# Mutating a minibinder against leucine–tRNA ligase

The target is bacterial leucine–tRNA ligase, possibly a single domain of it.

Target sequence: MKRLIHQSIKKVGEDIEKMRFNTAVSQLMILVNEMEKEEEIPVDDFKILVLLLSPFAPHMAEELWQMLGNKKTITYEPWPKYDESLLKEEEIELVVQVNGKVRDKIKVLADITEDEAKSKALESEKIQKWLDGRAPKKVIYIKGKLVSVVV

Starting binder sequence: SKEAERYKKIFEEGDKEGEKLLKKHKEEIEEKIKNGVDAKTLIEIIKKLLLKQARLMGSDFEKEFKKIWKENR

This is the structural model for those sequences.
């Protein structure tokens, strides 16, 4: 629960900044689904949910905020802070191939971008050794699975 | 922009529904908050708000949204 709350603080905040509102609403539902499984929700965790909701439902969030005993309007509250150590996202293992043969395996975040995956694969000492100073002709990323380097 | 105004209206509709339901159950909710957050009623209201907003965002998004959404009794 605590890890998901901190992940949601970051994710929803970023989605709002980048105007990815459908993704933000999806993340809020994920958080709400997990809270529903709890027999009791700590008041502090629920206050965070209300804060994350406030850009999407400001009037409802204000009512909830006051019901929780807060005397000042929710509009004075800063966006919640998160603990970086609780943001550990699911890691996956990417296979790195050179000319169709597996030469390394790297651990990356499951949501790694294509550009980052290619960059991390090329930063590998094992991969640099197999390249032997040659420039790649082609670098192919298959999401969640592999990076293929062709020389 | 037209896209930003569209999302603003979507959020307003969900907000209005959530506020209405919250006021309807106000005394029950305040009592449950005092005794610890038994958030079952609150969670259902919030889920209804988010579902309404997701539906207004479009049928393609609603299909993806329902894969992560679970309806409670």
């Amino acid at each position: 629960m605590k890890r998901l709350i901190h992940q949601s603080i970051k994710k929803v905040g970023e989605d709002i900044e980048k105007m990815r509102f459908n993704t933000a609403v999806s993340q809020l539902m994920i958080l709400v689904n997990e809270m529903e499984k709890e027999e009791e929700i700590p008041v502090d965790d629920f206050k965070i949910l209300v804060l994350l909701l406030s850009p999407f439902a400001p009037h409802m969030a204000e009512e909830l905020w006051q019901m929780l005993g807060n005397k000042k309007t929710i509009t004075y509250e800063p966006w919640p802070k998160y603990d970086e150590s609780l943001l550990k996202e699911e890691e996956i293992e990417l296979v790195v191939q050179v000319n169709g043969k597996v030469r390394d395996k790297i651990k990356v975040l499951a949501d790694i971008t294509e550009d980052e995956a290619k960059s991390k694969a090329l930063e590998s000492e094992k991969i640099q050794k197999w390249l032997d100073g040659r420039a790649p002709k082609k670098v192919i990323y298959i999401k969640g699975k592999l990076v293929s380097v062709v020389v | 922009s037209k896209e930003a105004e569209r999302y603003k209206k979507i959020f307003e509709e969900g907000d209005k529904e959530g506020e209405k339901l919250l006021k309807k159950h106000k005394e029950e909710i305040e009592e449950k908050i005092k005794n610890g957050v038994d958030a079952k009623t609150l969670i259902e209201i919030i889920k209804k708000l988010l579902l309404k907003q997701a539906r207004l965002m479009g049928s393609d998004f609603e299909k993806e949204f329902k894969k992560i959404w679970k309806e409670n009794r």

All structures and binding outcomes here come from computation, and none has been measured.

Trial 1. The way I read the prediction, mutating the binder's Tyr7 to Gln, Lys26 to Leu and Val37 to Leu is a loss for binding. The original residues meet the target's Phe21, Met67, and Val43 and Phe46, respectively. The variant cannot be placed reliably, so the cause is unclear and the starting design stays.

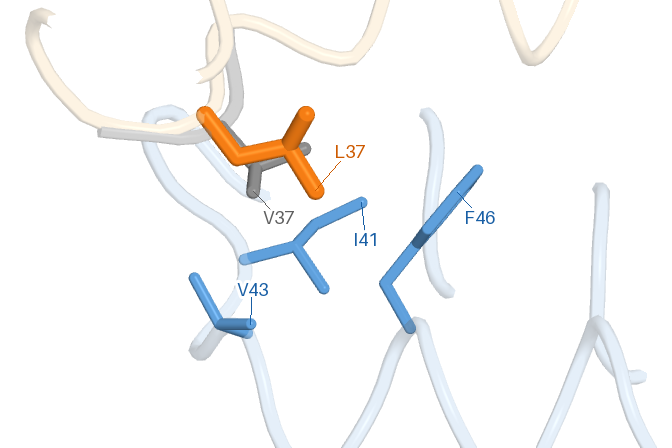
Val37 to Leu near the target's Ile41, Val43 and Phe46, with the old side chain gray, the new one orange and target residues blue. Here and below, any dashes link polar atoms that lie close in one sampled model; the text counts only contacts that most of the models share.

Trial 2. Following Ala4 to Ser, Ile45 to Met and Lys70 to Ile, the binder is expected to bind less tightly. Position 4 still only grazes the target's Met19. Position 45, in the second helix, loses most of its contact with the target's Met60, which may outweigh removing the binder's Lys70 from beside the target's like-charged Lys37.

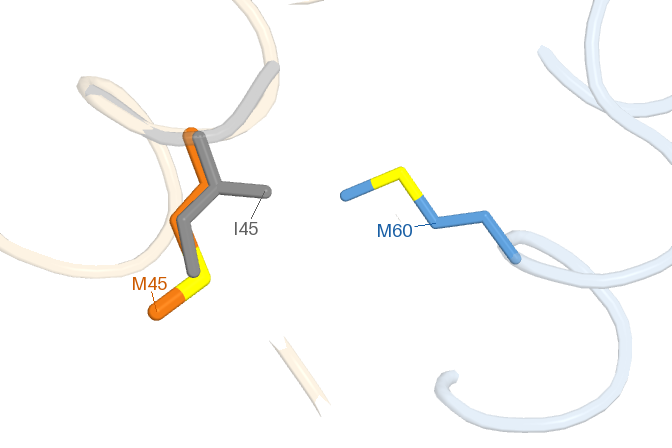
Ile45 to Met beside the target's Met60.

Trial 3. Once Glu19 to Leu is introduced, the predicted interaction persists essentially unaltered. In the first helix, leucine replaces a negative charge near the target's Glu63 and rests against that residue, His59 and Met60. The binder's Lys26 also gains a salt bridge to Glu63. These attractive contacts bring no clear benefit, and the mutation is dropped.

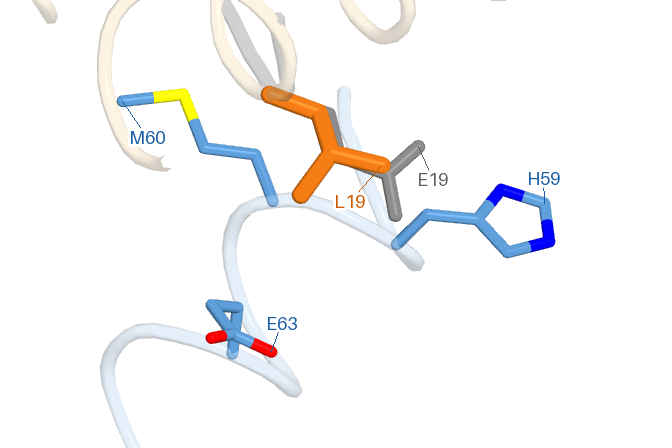
Glu19 to Leu beside the target's His59, Met60 and Glu63.

Trial 4. With Asp15 to Glu, Glu30 to Trp and Leu42 to Lys on the binder, predicted affinity falls sharply. Asp15 hydrogen-bonds to the target's His59 and the backbone of His59 and Met60, while Glu30 touches the target's Met67. Leu42 lies against the target's Phe46 and Leu64, plausibly a poor place for charge, but no dependable pose emerges to test this.

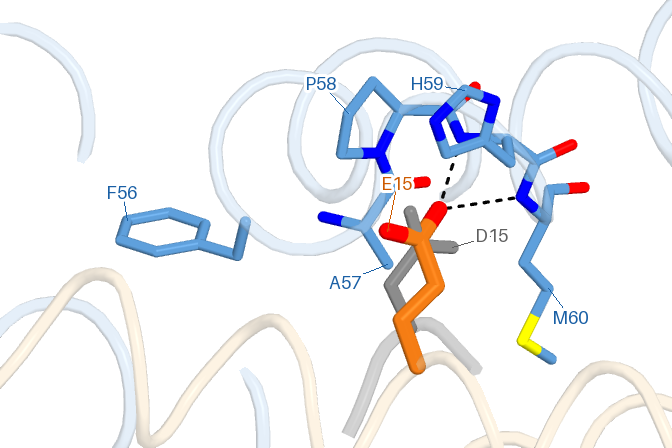
Asp15 to Glu beside the target's stretch from Phe56 to Met60.

Trial 5. Grafting Lys23 to Tyr onto the best design so far leaves its modelled grip about the same. The lysine only brushes the target's Glu63 and the tyrosine finds no lasting partner, so this first-helix position seems peripheral. Lys23 stays.

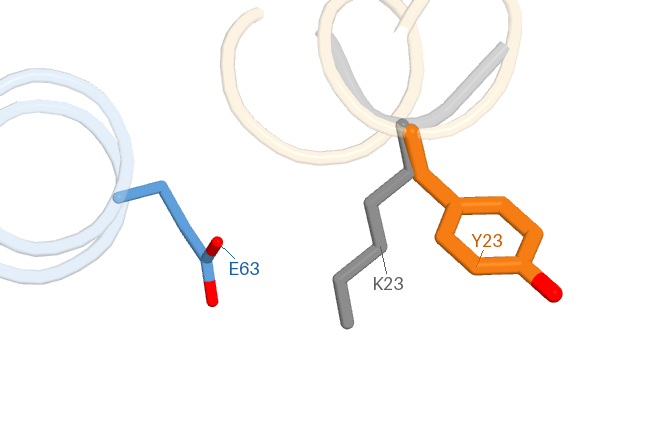
Lys23 to Tyr near the target's Glu63.

Trial 6. Binding-wise, the variant with Phe11 to Leu, Ile43 to Gln and Ile46 to Tyr is predicted to be severely impaired. Phe11 normally meets the target's Phe21 and Phe56; Ile43 its Val32, Glu36 and Ile41; and Ile46 its Phe46 and Leu53. Disturbing these largely hydrophobic contacts together could explain the loss, though the new pose is uncertain.

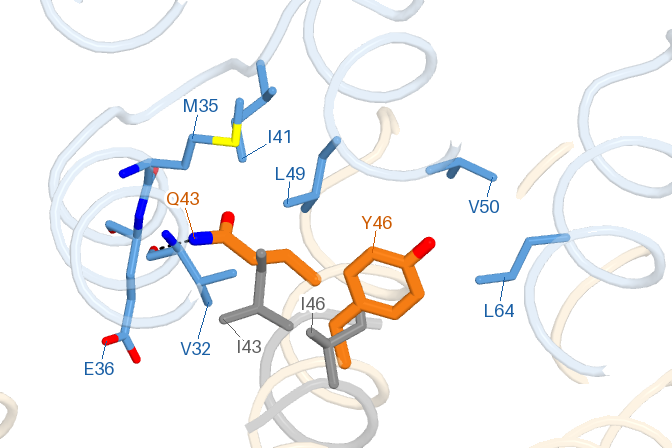
Ile46 to Tyr and Ile43 to Gln near the target's Val32, Ile41, Leu49 and Leu64.

Trial 7. As I read it, Leu22 to Ala is a predicted loss for binding. Leucine reaches from the first helix to the target's Glu63, Leu64 and Met67. The variant has no trustworthy pose, but alanine is probably too short to cover that surface.

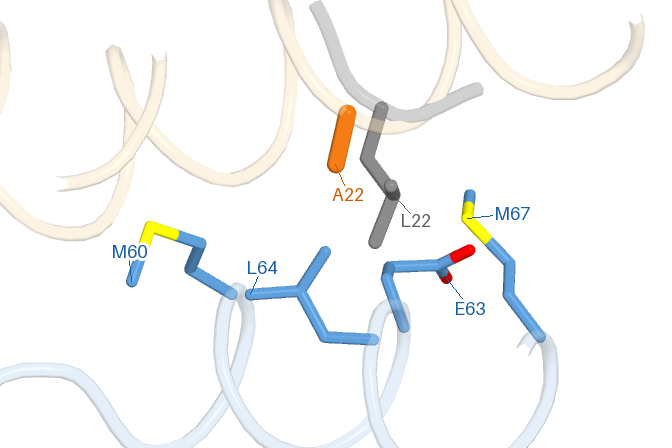
Leu22 to Ala near the target's Met60, Glu63, Leu64 and Met67.

Trial 8. Following Ile43 to Phe, the binder is expected to bind much more tightly. From the second helix, the ring keeps isoleucine's contacts with the target's Val32, Glu36 and Ile41 and extends to its Met35 and Phe46, apparently filling a hydrophobic pocket better. The binder's loop residue Gly36 gains a backbone hydrogen bond to the target's Ile41, and its Lys26 pairs with the target's Glu63. This becomes the best design so far.

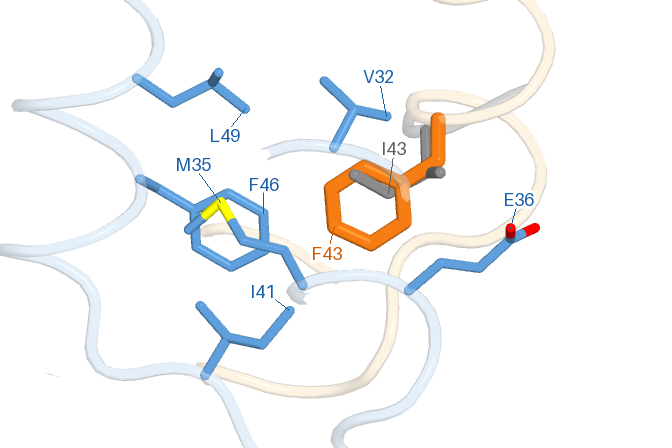
Ile43 to Phe among the target's Val32, Met35, Glu36, Ile41 and Phe46.

Trial 9. Once Gly36 to Arg is introduced, the computed interaction weakens greatly. Arginine touches the target's Glu40, but the backbone bond to its Ile41 disappears, and the binder's Ala39 leaves the target's Phe46. Glycine can adopt backbone angles that other residues resist, and this loop may need them.

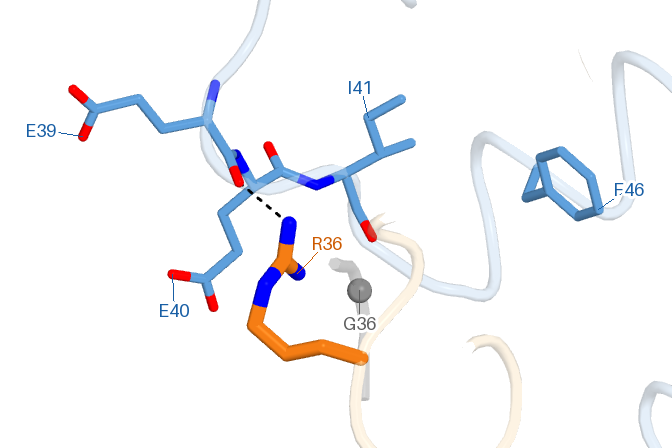
Gly36 to Arg near the target's Glu39, Glu40, Ile41 and Phe46.

Trial 10. With Phe11 to Arg, Lys47 to Tyr and Phe61 to Leu, predicted affinity drops far below that of the best design so far. Lys47 lies along the target's Met29 and Val32, hydrogen-bonds to its Asn33 and forms a salt bridge with its Glu36, which tyrosine cannot do. Phe11 and Phe61 also give up rings that meet the target's Phe21 and Asn22, respectively. With the pose unresolved, no single mutation can be blamed.

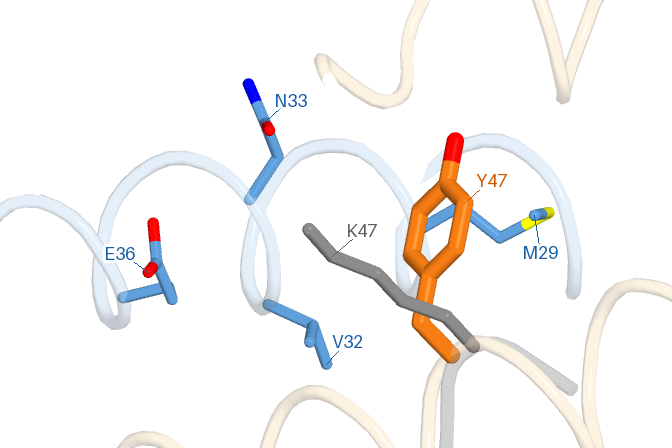
Lys47 to Tyr near the target's Met29, Val32, Asn33 and Glu36.

Trial 11. Grafting Leu42 to Glu onto the best design so far loosens its predicted grip. Glutamate still touches the target's Phe46 and Leu64, but the binder's Gly36 backbone bond and Lys26 salt bridge are lost. Placing a charge against hydrophobic side chains is probably costly, which would also fit the lysine in trial 4.

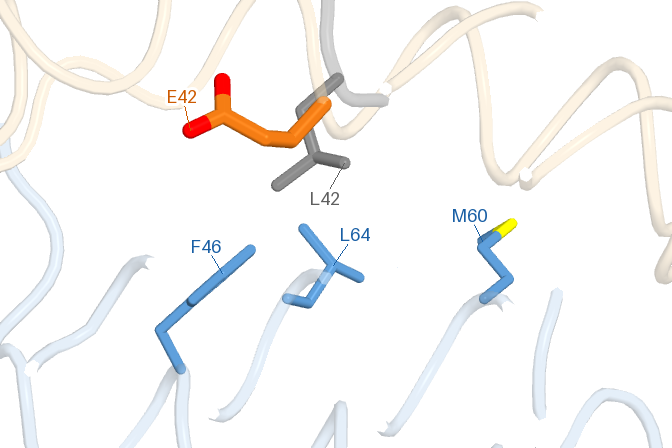
Leu42 to Glu near the target's Phe46, Met60 and Leu64.

Trial 12. Binding-wise, the variant with Asp15 to Glu, Gly18 to Thr and Asp38 to Lys is predicted to be impaired. The longer Glu15 keeps the bonds to the target's backbone but loses the one to its His59 side chain. Thr18 gains contact with the target's Met60, and Lys38 with its Glu36 and Ile41, while the binder's Phe43 slips off the target's Phe46. The losses may matter more than the additions.

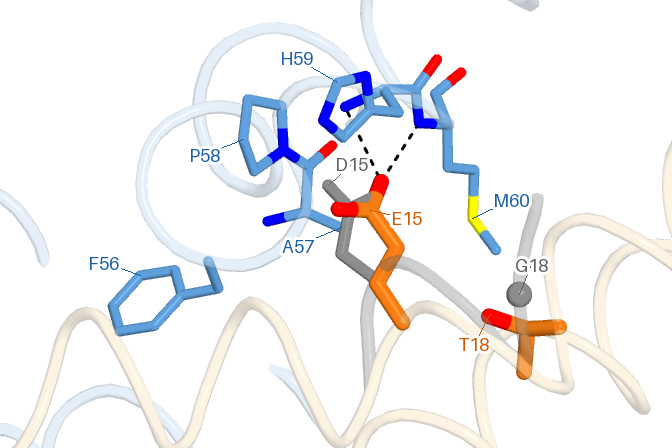
Asp15 to Glu and Gly18 to Thr beside the target's stretch from Phe56 to Met60.

Trial 13. To my reading, Ile33 to Tyr is a large predicted loss for binding. Late in the first helix, tyrosine meets the target's Phe46 and Leu68 as isoleucine does. However, the binder's Gly36 loses its backbone bond and its Ala39 leaves the target's Phe46, suggesting that the ring displaces the neighboring loop.

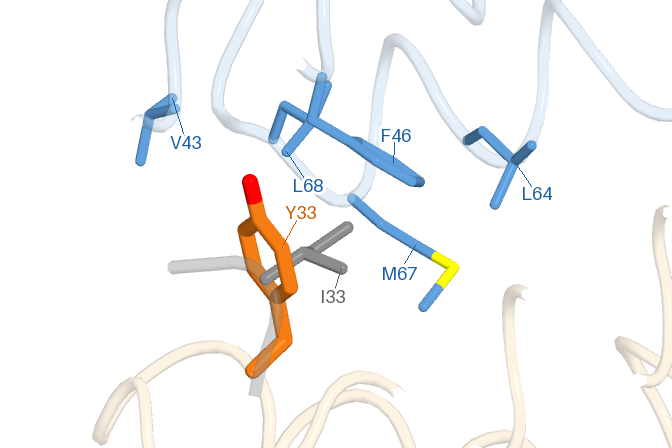
Ile33 to Tyr near the target's Val43, Phe46, Met67 and Leu68.

Trial 14. Following Ala4 to Met, Phe11 to Tyr and Leu22 to Lys, the binder is expected to bind far less tightly. Ala4 is marginal, but the other mutations add a hydroxyl where Phe11 meets the target's Phe21 and Phe56, and a charge where Leu22 meets its Leu64 and Met67. Either could be unwelcome, though the complex is too uncertain to tell.

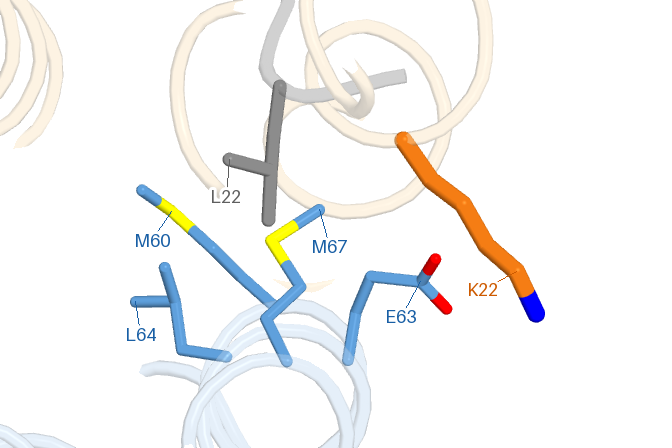
Leu22 to Lys near the target's Glu63, Leu64 and Met67, with the variant laid onto the earlier design's pose.

Trial 15. Once Phe65 to Met is introduced, the modelled interaction holds roughly steady. From the third helix, methionine covers the target's Val25, Ser26 and Met29 just as phenylalanine does, so a ring seems unnecessary here. The mutation is not kept.

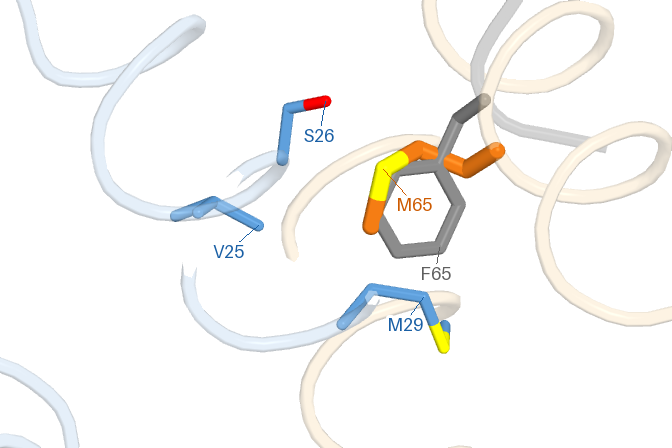
Phe65 to Met beside the target's Val25, Ser26 and Met29.

Trial 16. With Glu30 to Gln, Ile33 to Tyr and Glu44 to Thr, predicted affinity decreases. Thr44 removes a like charge near the target's Glu36, but Gln30 only skims its Met67, and Tyr33 keeps its Leu68 while losing its Phe46. The binder's loop loses the same contacts as in trial 13, again casting suspicion on the tyrosine.

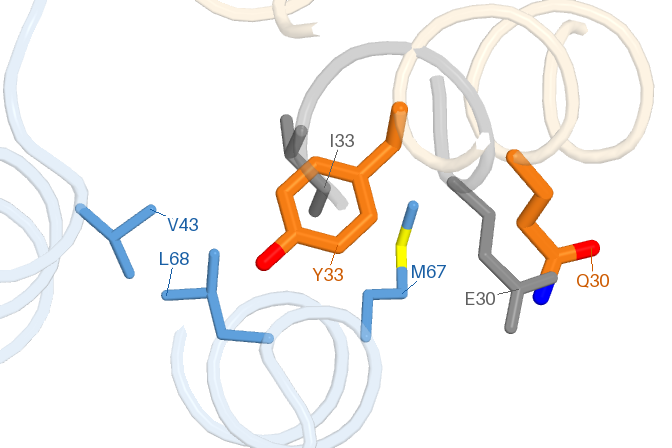
Ile33 to Tyr and Glu30 to Gln near the target's Val43, Met67 and Leu68, with the old binder laid onto the new pose.

Trial 17. Grafting Glu19 to Met, Lys26 to Arg and Phe65 to Val onto the best design so far improves its predicted grip. Met19 settles against the target's His59, Met60 and Glu63, where glutamate made little contact. Arg26 keeps the salt bridge to the target's Glu63 and the contact with its Met67, and now also lies along Glu63. Val65 retains only the target's Met29, while the binder's Phe61 picks up the target's Val25. No mutation can take the credit alone, and all three are carried forward.

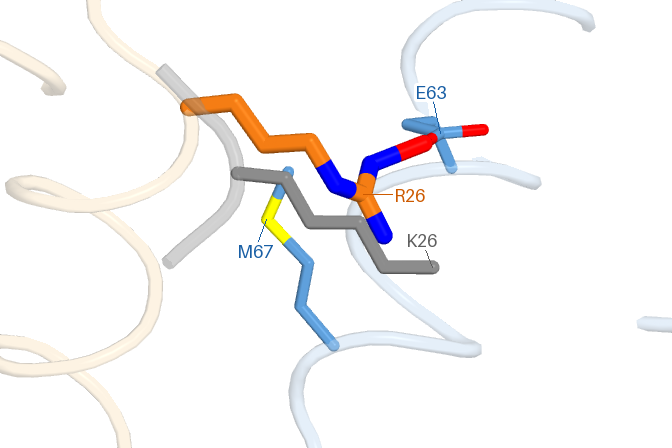
Lys26 to Arg beside the target's Glu63 and Met67.

Trial 18. Binding-wise, the variant with Gly18 to Ile, Lys34 to Trp and Phe43 to Lys is predicted to be badly impaired. Ile18 reaches the target's Met60, and Trp34 makes no stable contact. Lys43 hydrogen-bonds to the backbone of the target's Met35, Glu36 and Glu38 but abandons its Val32 and Phe46. Given trial 8, losing the ring is a likely contributor.

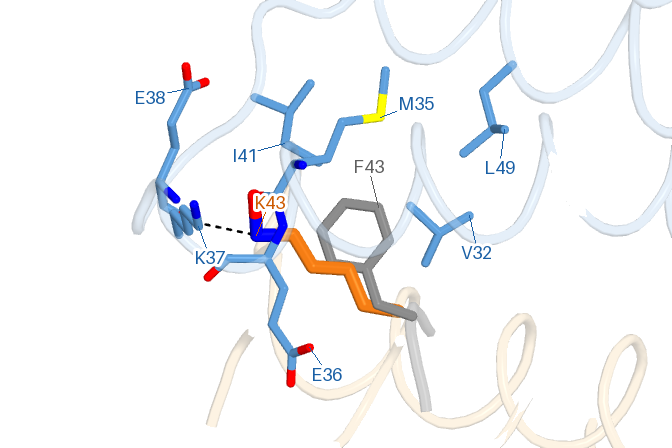
Phe43 to Lys near the target's Val32, Met35, Glu36, Glu38 and Ile41.

Trial 19. The way I see it, Trp69 to Tyr makes little difference to predicted binding. Either ring rests on the target's Met29 from the third helix, so the smaller one appears sufficient. Trp69 stays.

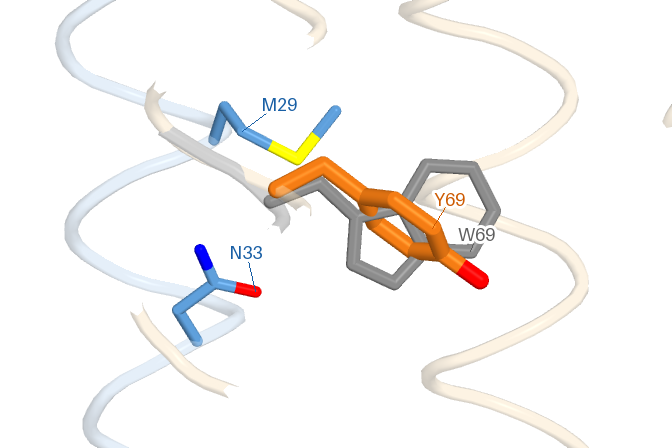
Trp69 to Tyr near the target's Met29 and Asn33.

The best design overall comes from trial 17 and carries Glu19 to Met, Lys26 to Arg, Ile43 to Phe and Phe65 to Val. It is predicted to bind far better than the starting design, with a confidently modelled interface.

Final binder sequence: SKEAERYKKIFEEGDKEGMKLLKKHREEIEEKIKNGVDAKTLFEIIKKLLLKQARLMGSDFEKEVKKIWKENR

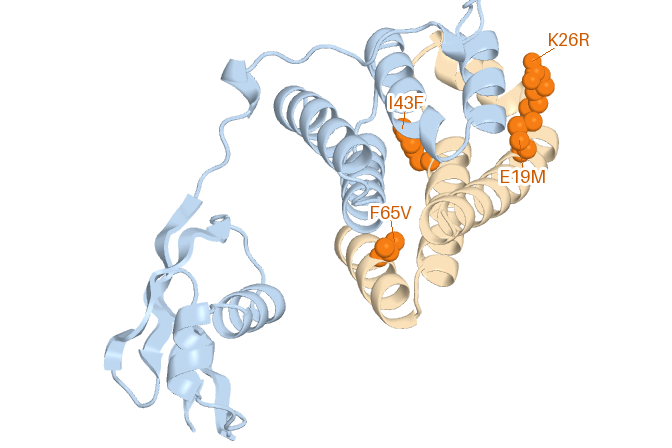
The final complex, with the target pale blue, the binder pale orange and side chains that differ from the start as orange spheres.

The predictions favor well-fitted hydrophobic side chains at the heart of this interface. The clearest case is phenylalanine at binder position 43, against the target's Val32, Met35, Ile41 and Phe46. They also favor the binder's Leu22, Ile33 and Leu42 on the patch formed by the target's Phe46, Leu64, Met67 and Leu68, and Gly36 for the loop's backbone bond. Avoid shrinking position 22, putting tyrosine at 33, arginine at 36 or a charge at 42.

Evidence from combined mutations, which is less certain, favors the binder's Phe11 against the target's Phe21 and Phe56, Asp15 at its His59, Lys47 at its Glu36, and Met19 and Arg26 around its Glu63. Binder positions 23, 65 and 69 tolerate the substitutions tried. Throughout, the predictions favor preserving the hydrophobic core and the loop beside it over simply adding contacts.